# A minibinder against an HPt domain-containing protein

The target is an HPt domain-containing protein from Bdellovibrionota.

Target sequence: MLILIFTRSTPISSLKNIPEELLPLIPGYLENRSKELLELRSLVSSNDLEGIKKIGHKLAGNAGSYGLPELGAIGAKLEESVIMDNINSLLNEYESLLKNYQEDISKL

Starting binder sequence: DSEELEELLERALRNVLYFLAKDEMSDDDFELDYKTVLFLYSKVEGTEKARKLERRFNRVRRAYEEYERRRQQ

Backbone model:
Amino acid sequence: MLILIFTRSTPISSLKNIPEELLPLIPGYLENRSKELLELRSLVSSNDLEGIKKIGHKLAGNAGSYGLPELGAIGAKLEESVIMDNINSLLNEYESLLKNYQEDISKL
Amino acid sequence: DSEELEELLERALRNVLYFLAKDEMSDDDFELDYKTVLFLYSKVEGTEKARKLERRFNRVRRAYEEYERRRQQ
């Protein structure tokens, strides 16, 4: 009996909410977010919760302008988080999203 | 399509003005966000929504011009 378990390779749907006219700006946006992820990891190392909340608020506010609501959702969760283990889990999710977006952009 | 771009423009303007007012806009984000605002505004120019957003757009543009002036020192 064959169980239909499909490994979902990255569908291009990760970019589906981005107006085509904004696509040329997305690589720069993702590069800025990659630098920001490094900053967030540094803030975790120094237990700087207020710095993390500021970046979370900024990410929550700007990601929707670029058609990337999943990044915005991470920003909102970072803004509310006070437990470093939860913040680290969010940063791992953030990193995975960035890698997926960067991979999908390269296939265009 | 035009309605979607108008909504993105309004959101982008609101976001930029919010972080400028708090002195929390990084240079890297301002450079990119300004390009995005310029692009979106050009795409919806002439619509009623764009006319309503003109003051906000001009506030962002003037802020960017001041930022550029300071960088040229």

Every structure and binding effect described here is predicted by computation, not measured in a laboratory.

## Helix 2 and the surface around target Leu25

We begin with the binder changes E4D, L32A and T36M. In the starting design, our reference, Glu4 rests on target Pro19 and Leu32 on target Leu25, Tyr29 and Tyr66, while Thr36 touches that leucine and hydrogen-bonds to Tyr66. Predicted binding is reduced. Asp4 lets go, and Ala32 offers only a backbone hydrogen bond to Tyr66. Met36 reaches further across the target, but apparently cannot compensate.

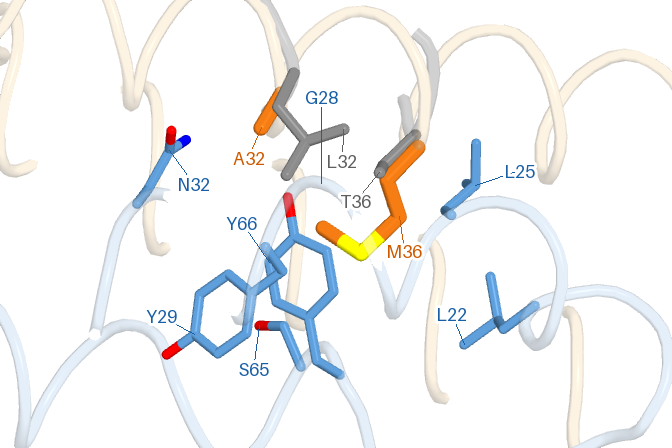
T36M and L32A near target Leu22, Leu25, Tyr29 and Tyr66, with old side chains gray, new ones orange and target residues blue. Each close-up shows one of several predicted models, with close polar atoms joined by dashes; a bond that most other predictions lack is treated as absent in the text.

Now take D28N, D29Q, L32A and F39V. Asp28 forms a salt bridge with target Lys35, and Asp29 with target Arg33 and Lys58. Leu32 covers its hydrophobic patch, and Phe39 meets target Glu21 and Leu22. This mutant is expected to be a much weaker binder. It cannot be placed reliably, so we can only suspect the combined loss of charge pairing and hydrophobic contact.

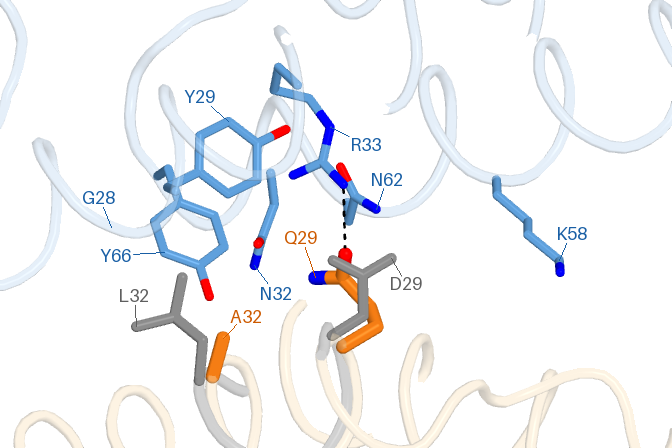
D29Q and L32A near target Tyr29, Arg33, Lys58 and Tyr66.

What about F39V alone, replacing the ring beside target Glu21 and Leu22? Predicted binding is greatly improved, and this becomes the reference. Val39 keeps the Glu21 contact, while binder Lys35 and Lys43 now reach target Leu25 and Glu21, respectively. The smaller side chain may let helix 2 settle more comfortably. The previous mutant's trouble therefore probably lay in its other changes.

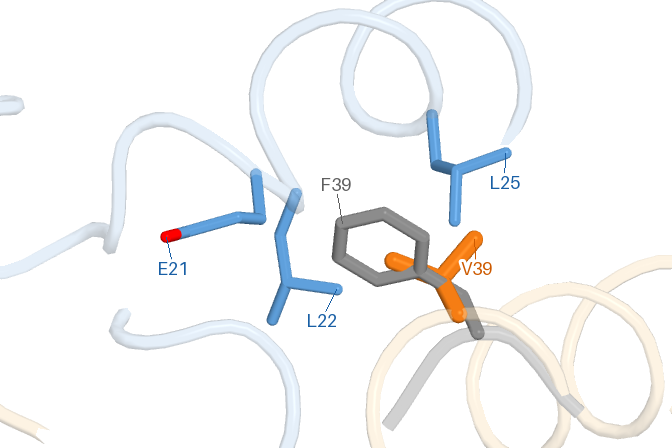
F39V beside target Glu21, Leu22 and Leu25.

Next come L8G, L32N and L40Y, replacing leucines that touch target Pro19, the Leu25 patch and Leu22, respectively. The modelled interface deteriorates sharply. Gly8 hardly reaches the target, and Asn32 trades hydrophobic contact for hydrogen bonds involving the backbone. Tyr40 gains contacts, so the other two changes are the likelier culprits.

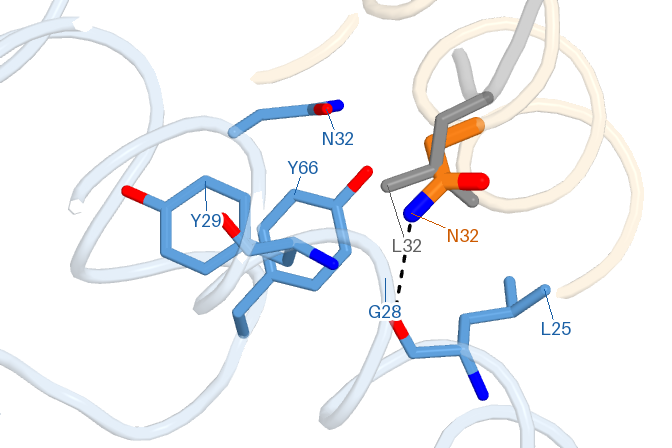
L32N near target Leu25, Tyr29 and Tyr66.

## Helix 3, helix 1 and their neighbours

R62A removes an arginine in helix 3 that has no lasting contact with the target. Predicted binding is essentially unchanged, and we keep the reference. Alanine makes no contact either, as suits a position outside the interface.

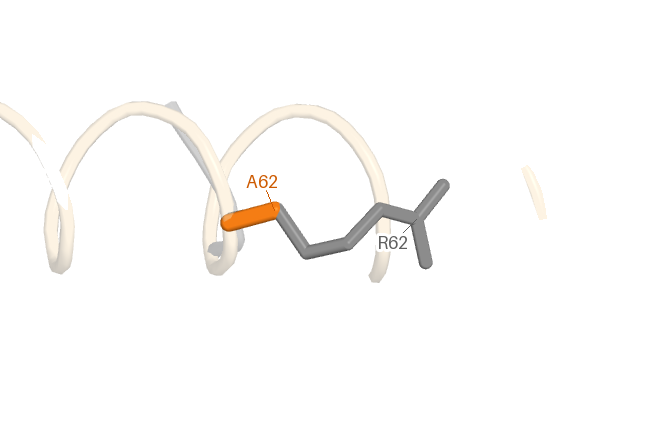
R62A, with no target residue near enough to be drawn.

Consider R11L, A12L and F19I in helix 1. Arg11 hydrogen-bonds to the backbone of target Gly64, Ala12 grazes target Ser65, and Phe19 lies against target His57 and Lys58. The combination is predicted to be advantageous and becomes the reference. Both new leucines rest on Ser65, while Ile19 retains only Lys58. Better coverage of the target's small residues may explain the gain, though no change is tested alone.

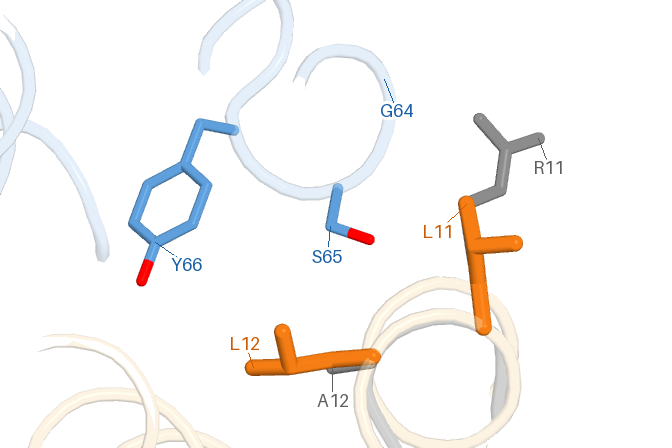
R11L and A12L beside target Gly64, Ser65 and Tyr66.

We now combine L5V, L12F, D28E and L32A. Leu5 touches target Pro19 and Glu21, Leu12 touches target Ser65, Asp28 pairs with target Lys35, and Leu32 covers the Leu25 patch. Predicted binding is greatly reduced. Phe12 extends to target Leu22 and Tyr66, but Val5 loses Pro19 and Ala32 leaves the patch largely bare. Glu28 also misses the salt bridge, suggesting that reach matters as well as charge.

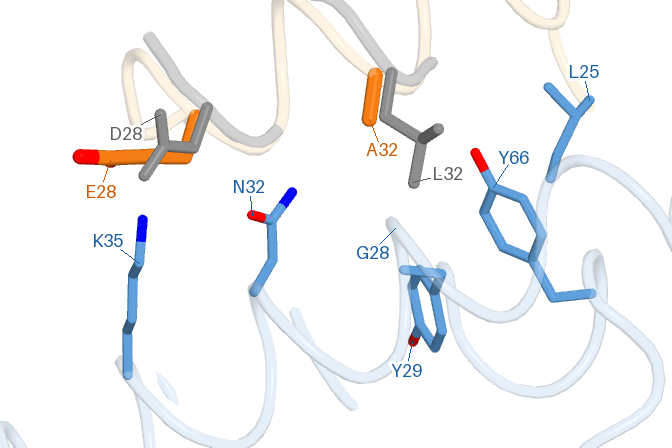
L32A and D28E near target Leu25, Tyr29, Asn32 and Lys35.

The next mutant carries E4Y, L32M and D33I. Glu4 only brushes target Pro19, Leu32 meets target Leu25, Tyr29 and Tyr66, and Asp33 hydrogen-bonds to that last tyrosine. We expect a much weaker binder. Tyr4 adds contacts, but Met32 loses Tyr66, and the isoleucine side chain at 33 cannot hydrogen-bond to it. A loosened hold on this tyrosine is a plausible cause.

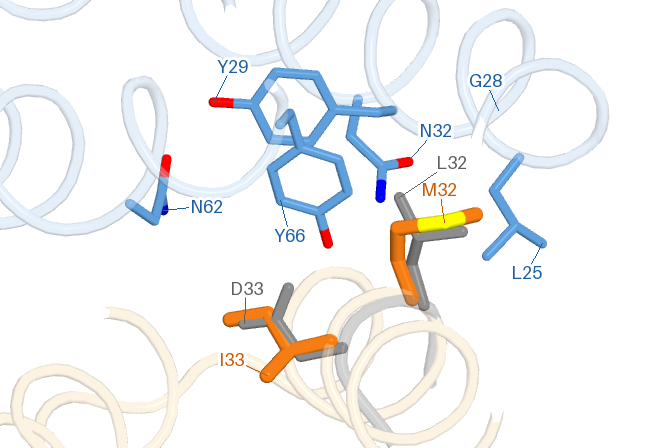
L32M and D33I near target Leu25, Tyr29, Asn62 and Tyr66.

L8G, on its own, removes the leucine lying against target Pro19 and Ser65. The change is predicted to be damaging. Gly8 makes a backbone hydrogen bond to Ser65, but binder Leu5, Leu11 and Asn15 all lose contacts. Glycine both removes hydrophobic surface and tends to destabilize helices, and either could contribute.

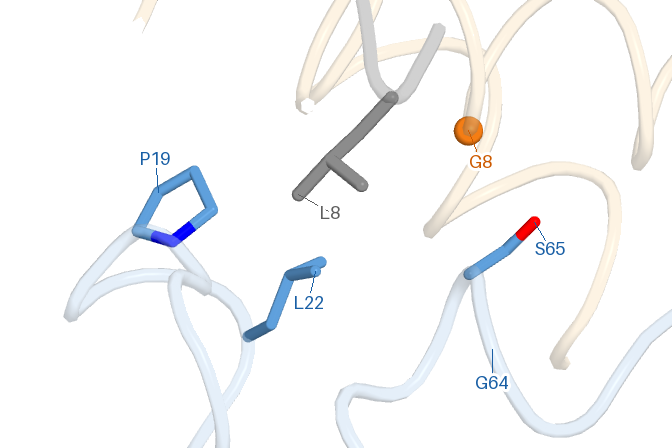
L8G near target Pro19, Leu22 and Ser65.

## Both helices, from target Pro19 to Lys58

Take E4A, L11A, I19F and L40Y together. Glu4 skims target Pro19, Leu11 covers target Gly64 and Ser65, Ile19 touches target Lys58, and Leu40 touches target Leu22. The modelled interface improves, giving us a new reference. The alanines make little or no contact, but the restored Phe19 spans target Lys54, His57 and Lys58. Tyr40 lies against Pro19, Leu22 and Ser65 and hydrogen-bonds to the serine's backbone. The aromatic rings probably supply the gain, although we cannot divide the credit.

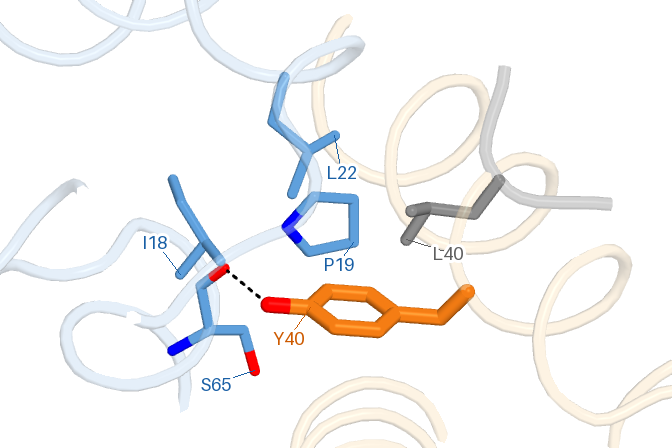
L40Y among target Ile18, Pro19, Leu22 and Ser65.

Now we try N15A, S26E, L32V and K43E. Asn15 hydrogen-bonds to the backbone of target Lys58, which Ser26 just brushes. Leu32 covers target Leu25, Gly28 and Tyr29, and Lys43 pairs with target Glu21. Predicted binding is sharply reduced. Glu26 gains a salt bridge to Lys58, but Ala15 loses the hydrogen bond, Val32 reaches only Gly28, and Glu43 disengages. These scattered losses seem to outweigh the new charge pair.

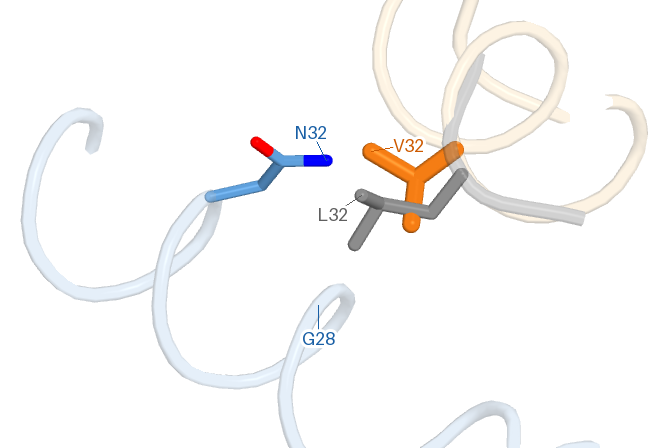
L32V near target Gly28 and Asn32, with the old binder laid onto the new pose.

## The start of helix 2 and its surroundings

Here the changes are L5V, D29I, L32F and K43R. Leu5 touches target Pro19, Asp29 pairs with target Arg33 and Lys58, Leu32 sits on its patch, and Lys43 pairs with target Glu21. The set is predicted to be severely damaging. No dependable binding arrangement emerges. Isoleucine cannot form salt bridges and phenylalanine may crowd the patch, but these remain guesses.

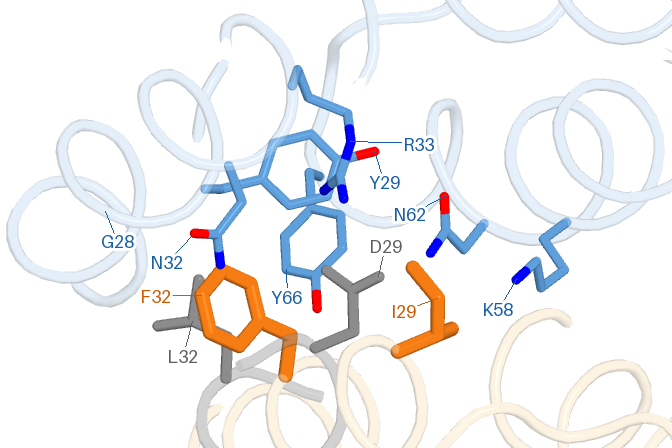
L32F and D29I near target Tyr29, Arg33, Lys58 and Tyr66.

N15T, D29H and K43N leave Leu32 in place. They alter the hydrogen bond to target Lys58's backbone and the salt bridges made by Asp29 and Lys43. This mutant is expected to bind far more weakly. Its position on the target is uncertain, but the result suggests that hydrophobic contacts need these polar partners alongside them.

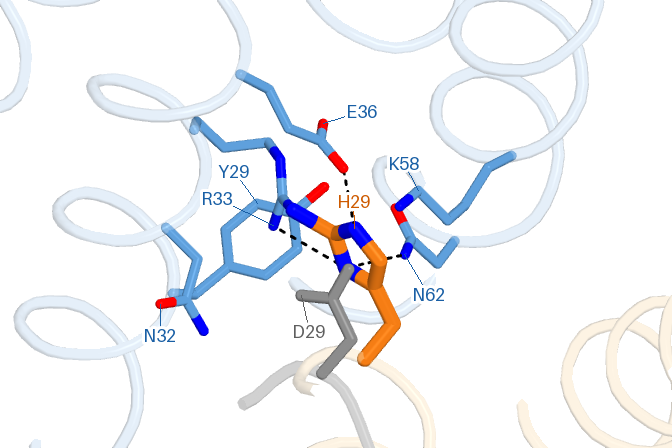
D29H near target Asn32, Arg33, Glu36 and Lys58.

T36V swaps a hydroxyl for a methyl group, where Thr36 touches target Leu22 and hydrogen-bonds to target Tyr66. The change is predicted to be tolerated, without displacing the reference. Val36 touches both residues but loses the hydrogen bond, so shape seems to matter more than the hydroxyl.

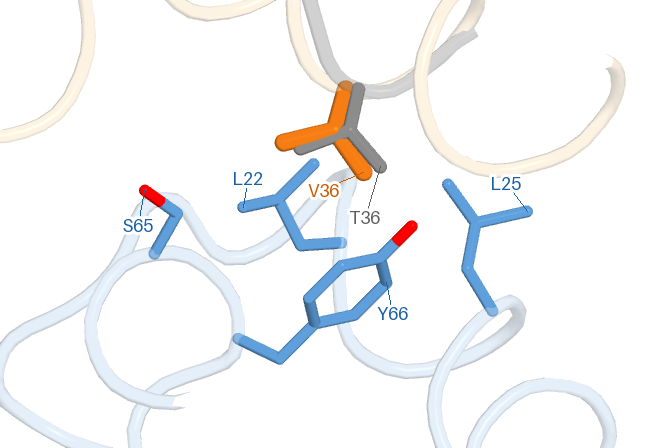
T36V beside target Leu22 and Tyr66.

Consider L5E, D29T, L32H and D33S. The leucines touch target Pro19 and the Leu25 patch, Asp29 pairs with target Arg33 and Lys58, and Asp33 hydrogen-bonds to target Tyr66. Predicted binding is greatly reduced. With no trustworthy model of the complex, we can only infer that polar replacements for the leucines, together with lost negative charges, suit this surface poorly.

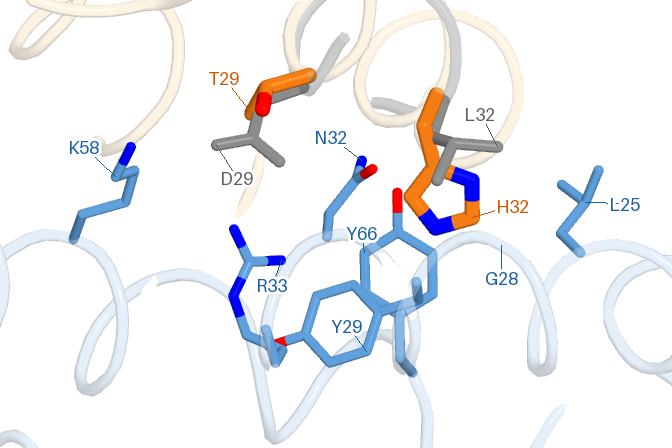
L32H and D29T near target Leu25, Tyr29, Arg33 and Lys58, with the mutant laid onto the earlier design's pose.

## The loop and the helices flanking it

We turn to L12F, E24R, V39A and K43E. Leu12 meets target Asn62 and Ser65, and Val39 meets target Pro19, Glu21 and Leu22. Glu24 pairs with target Lys54, and Lys43 with target Glu21. A much weaker binder is expected. How it would sit is unresolved, but both charge reversals could turn attraction into repulsion.

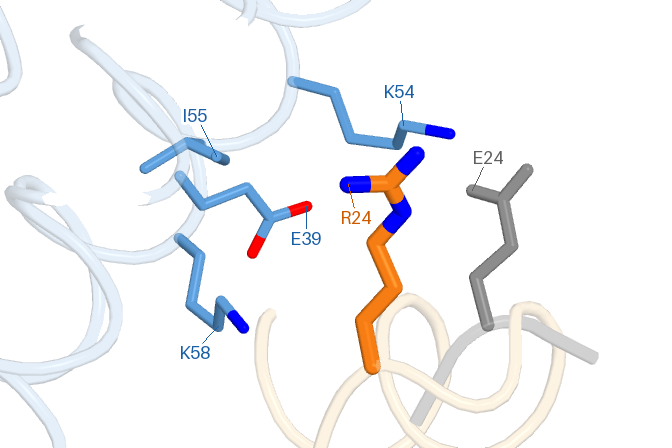
E24R near target Glu39, Lys54 and Lys58, with the mutant laid onto the earlier design's pose.

E24S changes only the loop glutamate that pairs with target Lys54. Predicted binding is about the same, and the reference stands. Ser24 scarcely reaches the lysine, so this salt bridge appears dispensable, perhaps because water competes for both charges.

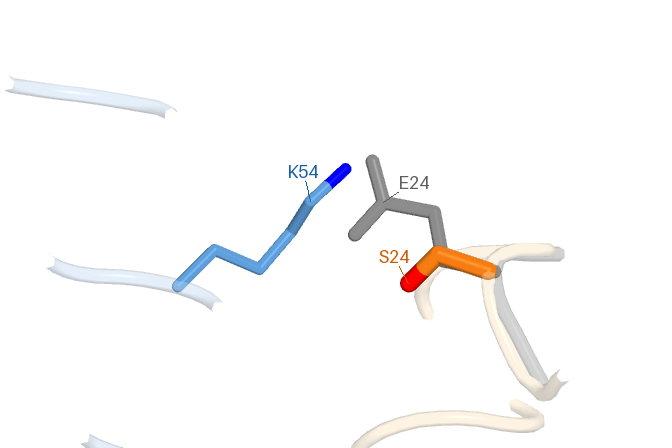
E24S beside target Lys54.

Next are L5K, L12P and K43D. Leu5 touches target Pro19, Leu12 touches target Asn62 and Ser65, and Lys43 pairs with target Glu21. The modelled interface deteriorates. Lys5 disengages, Pro12 keeps only Ser65, and Asp43 loses the salt bridge. Proline may also distort helix 1, since it cannot donate a backbone hydrogen bond.

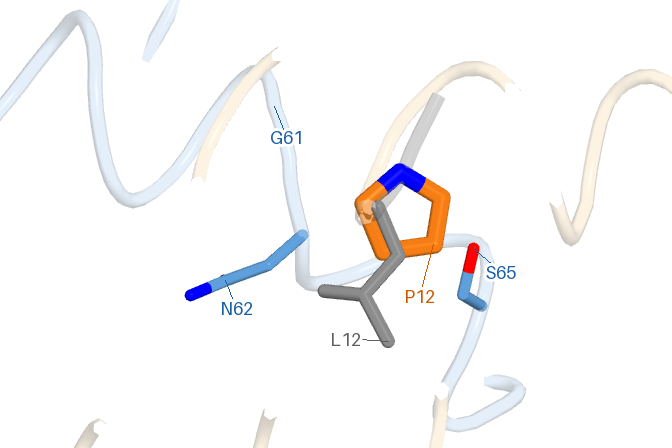
L12P near target Gly61, Asn62 and Ser65.

Now take A11K, L12A, D29I and V39L. Ala11 grazes target Gly61, Leu12 covers target Asn62 and Ser65, Asp29 pairs with target Arg33 and Lys58, and Val39 meets target Pro19, Glu21 and Leu22. Predicted binding is strongly reduced. Leu39 keeps the same partners, but Lys11 finds none and Ala12 makes only slight contact. Ile29 rests on target Tyr29 and Lys58 without salt bridges. Binder Asp28 picks up Arg33, apparently too little to offset the losses.

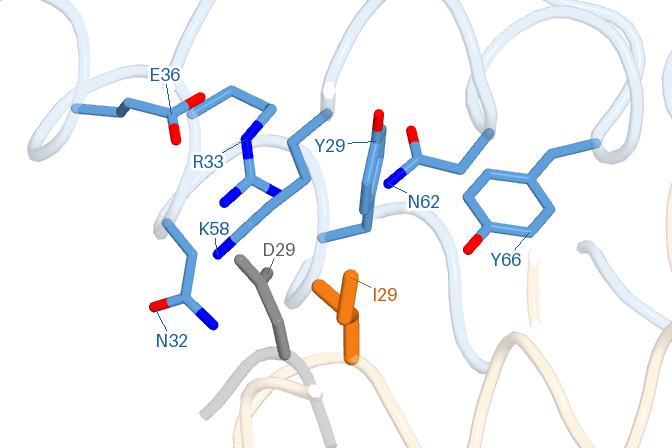
D29I near target Tyr29, Arg33 and Lys58.

## What this target wants

The best design overall carries E4A, R11A, A12L, F39V and L40Y relative to the start. It is expected to be a much stronger binder, and its interface is modelled with confidence.

Final binder sequence: DSEALEELLEALLRNVLYFLAKDEMSDDDFELDYKTVLVYYSKVEGTEKARKLERRFNRVRRAYEEYERRRQQ

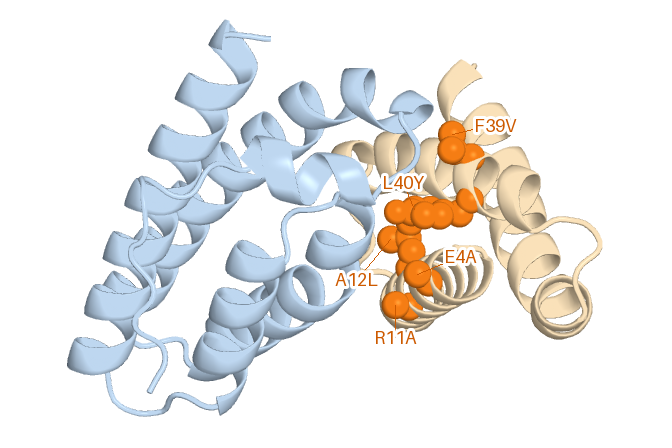
The whole final complex, with the target pale blue, the binder pale orange and side chains that differ from the start as orange spheres.

On helix 2, the predictions favor a compact valine at 39, the clearest single gain. They also favor leucine at 32 against target Leu25 and Tyr29, and aspartate at 29 between target Arg33 and Lys58. Every mutant altering either of those two has reduced predicted binding, though each carries other changes too. With the same caveat, the predictions favor Asp28 for target Lys35, Asp33 for target Tyr66 and Lys43 for target Glu21. Tyrosine at 40 appears to suit target Pro19, Leu22 and Ser65, while threonine or valine serves at 36.

On helix 1, they favor leucines at 5, 8 and 12 along target Pro19, Ser65 and Asn62, asparagine at 15 for the backbone of target Lys58, and phenylalanine at 19 beside target His57. Binder positions 24 and 62 are forgiving of the small residues tried there.

The predictions argue against glycine or proline in helix 1's binding face, a bulky ring at 39, an acidic residue at 43, and giving up either Leu32's hydrophobic contact or Asp29's charge.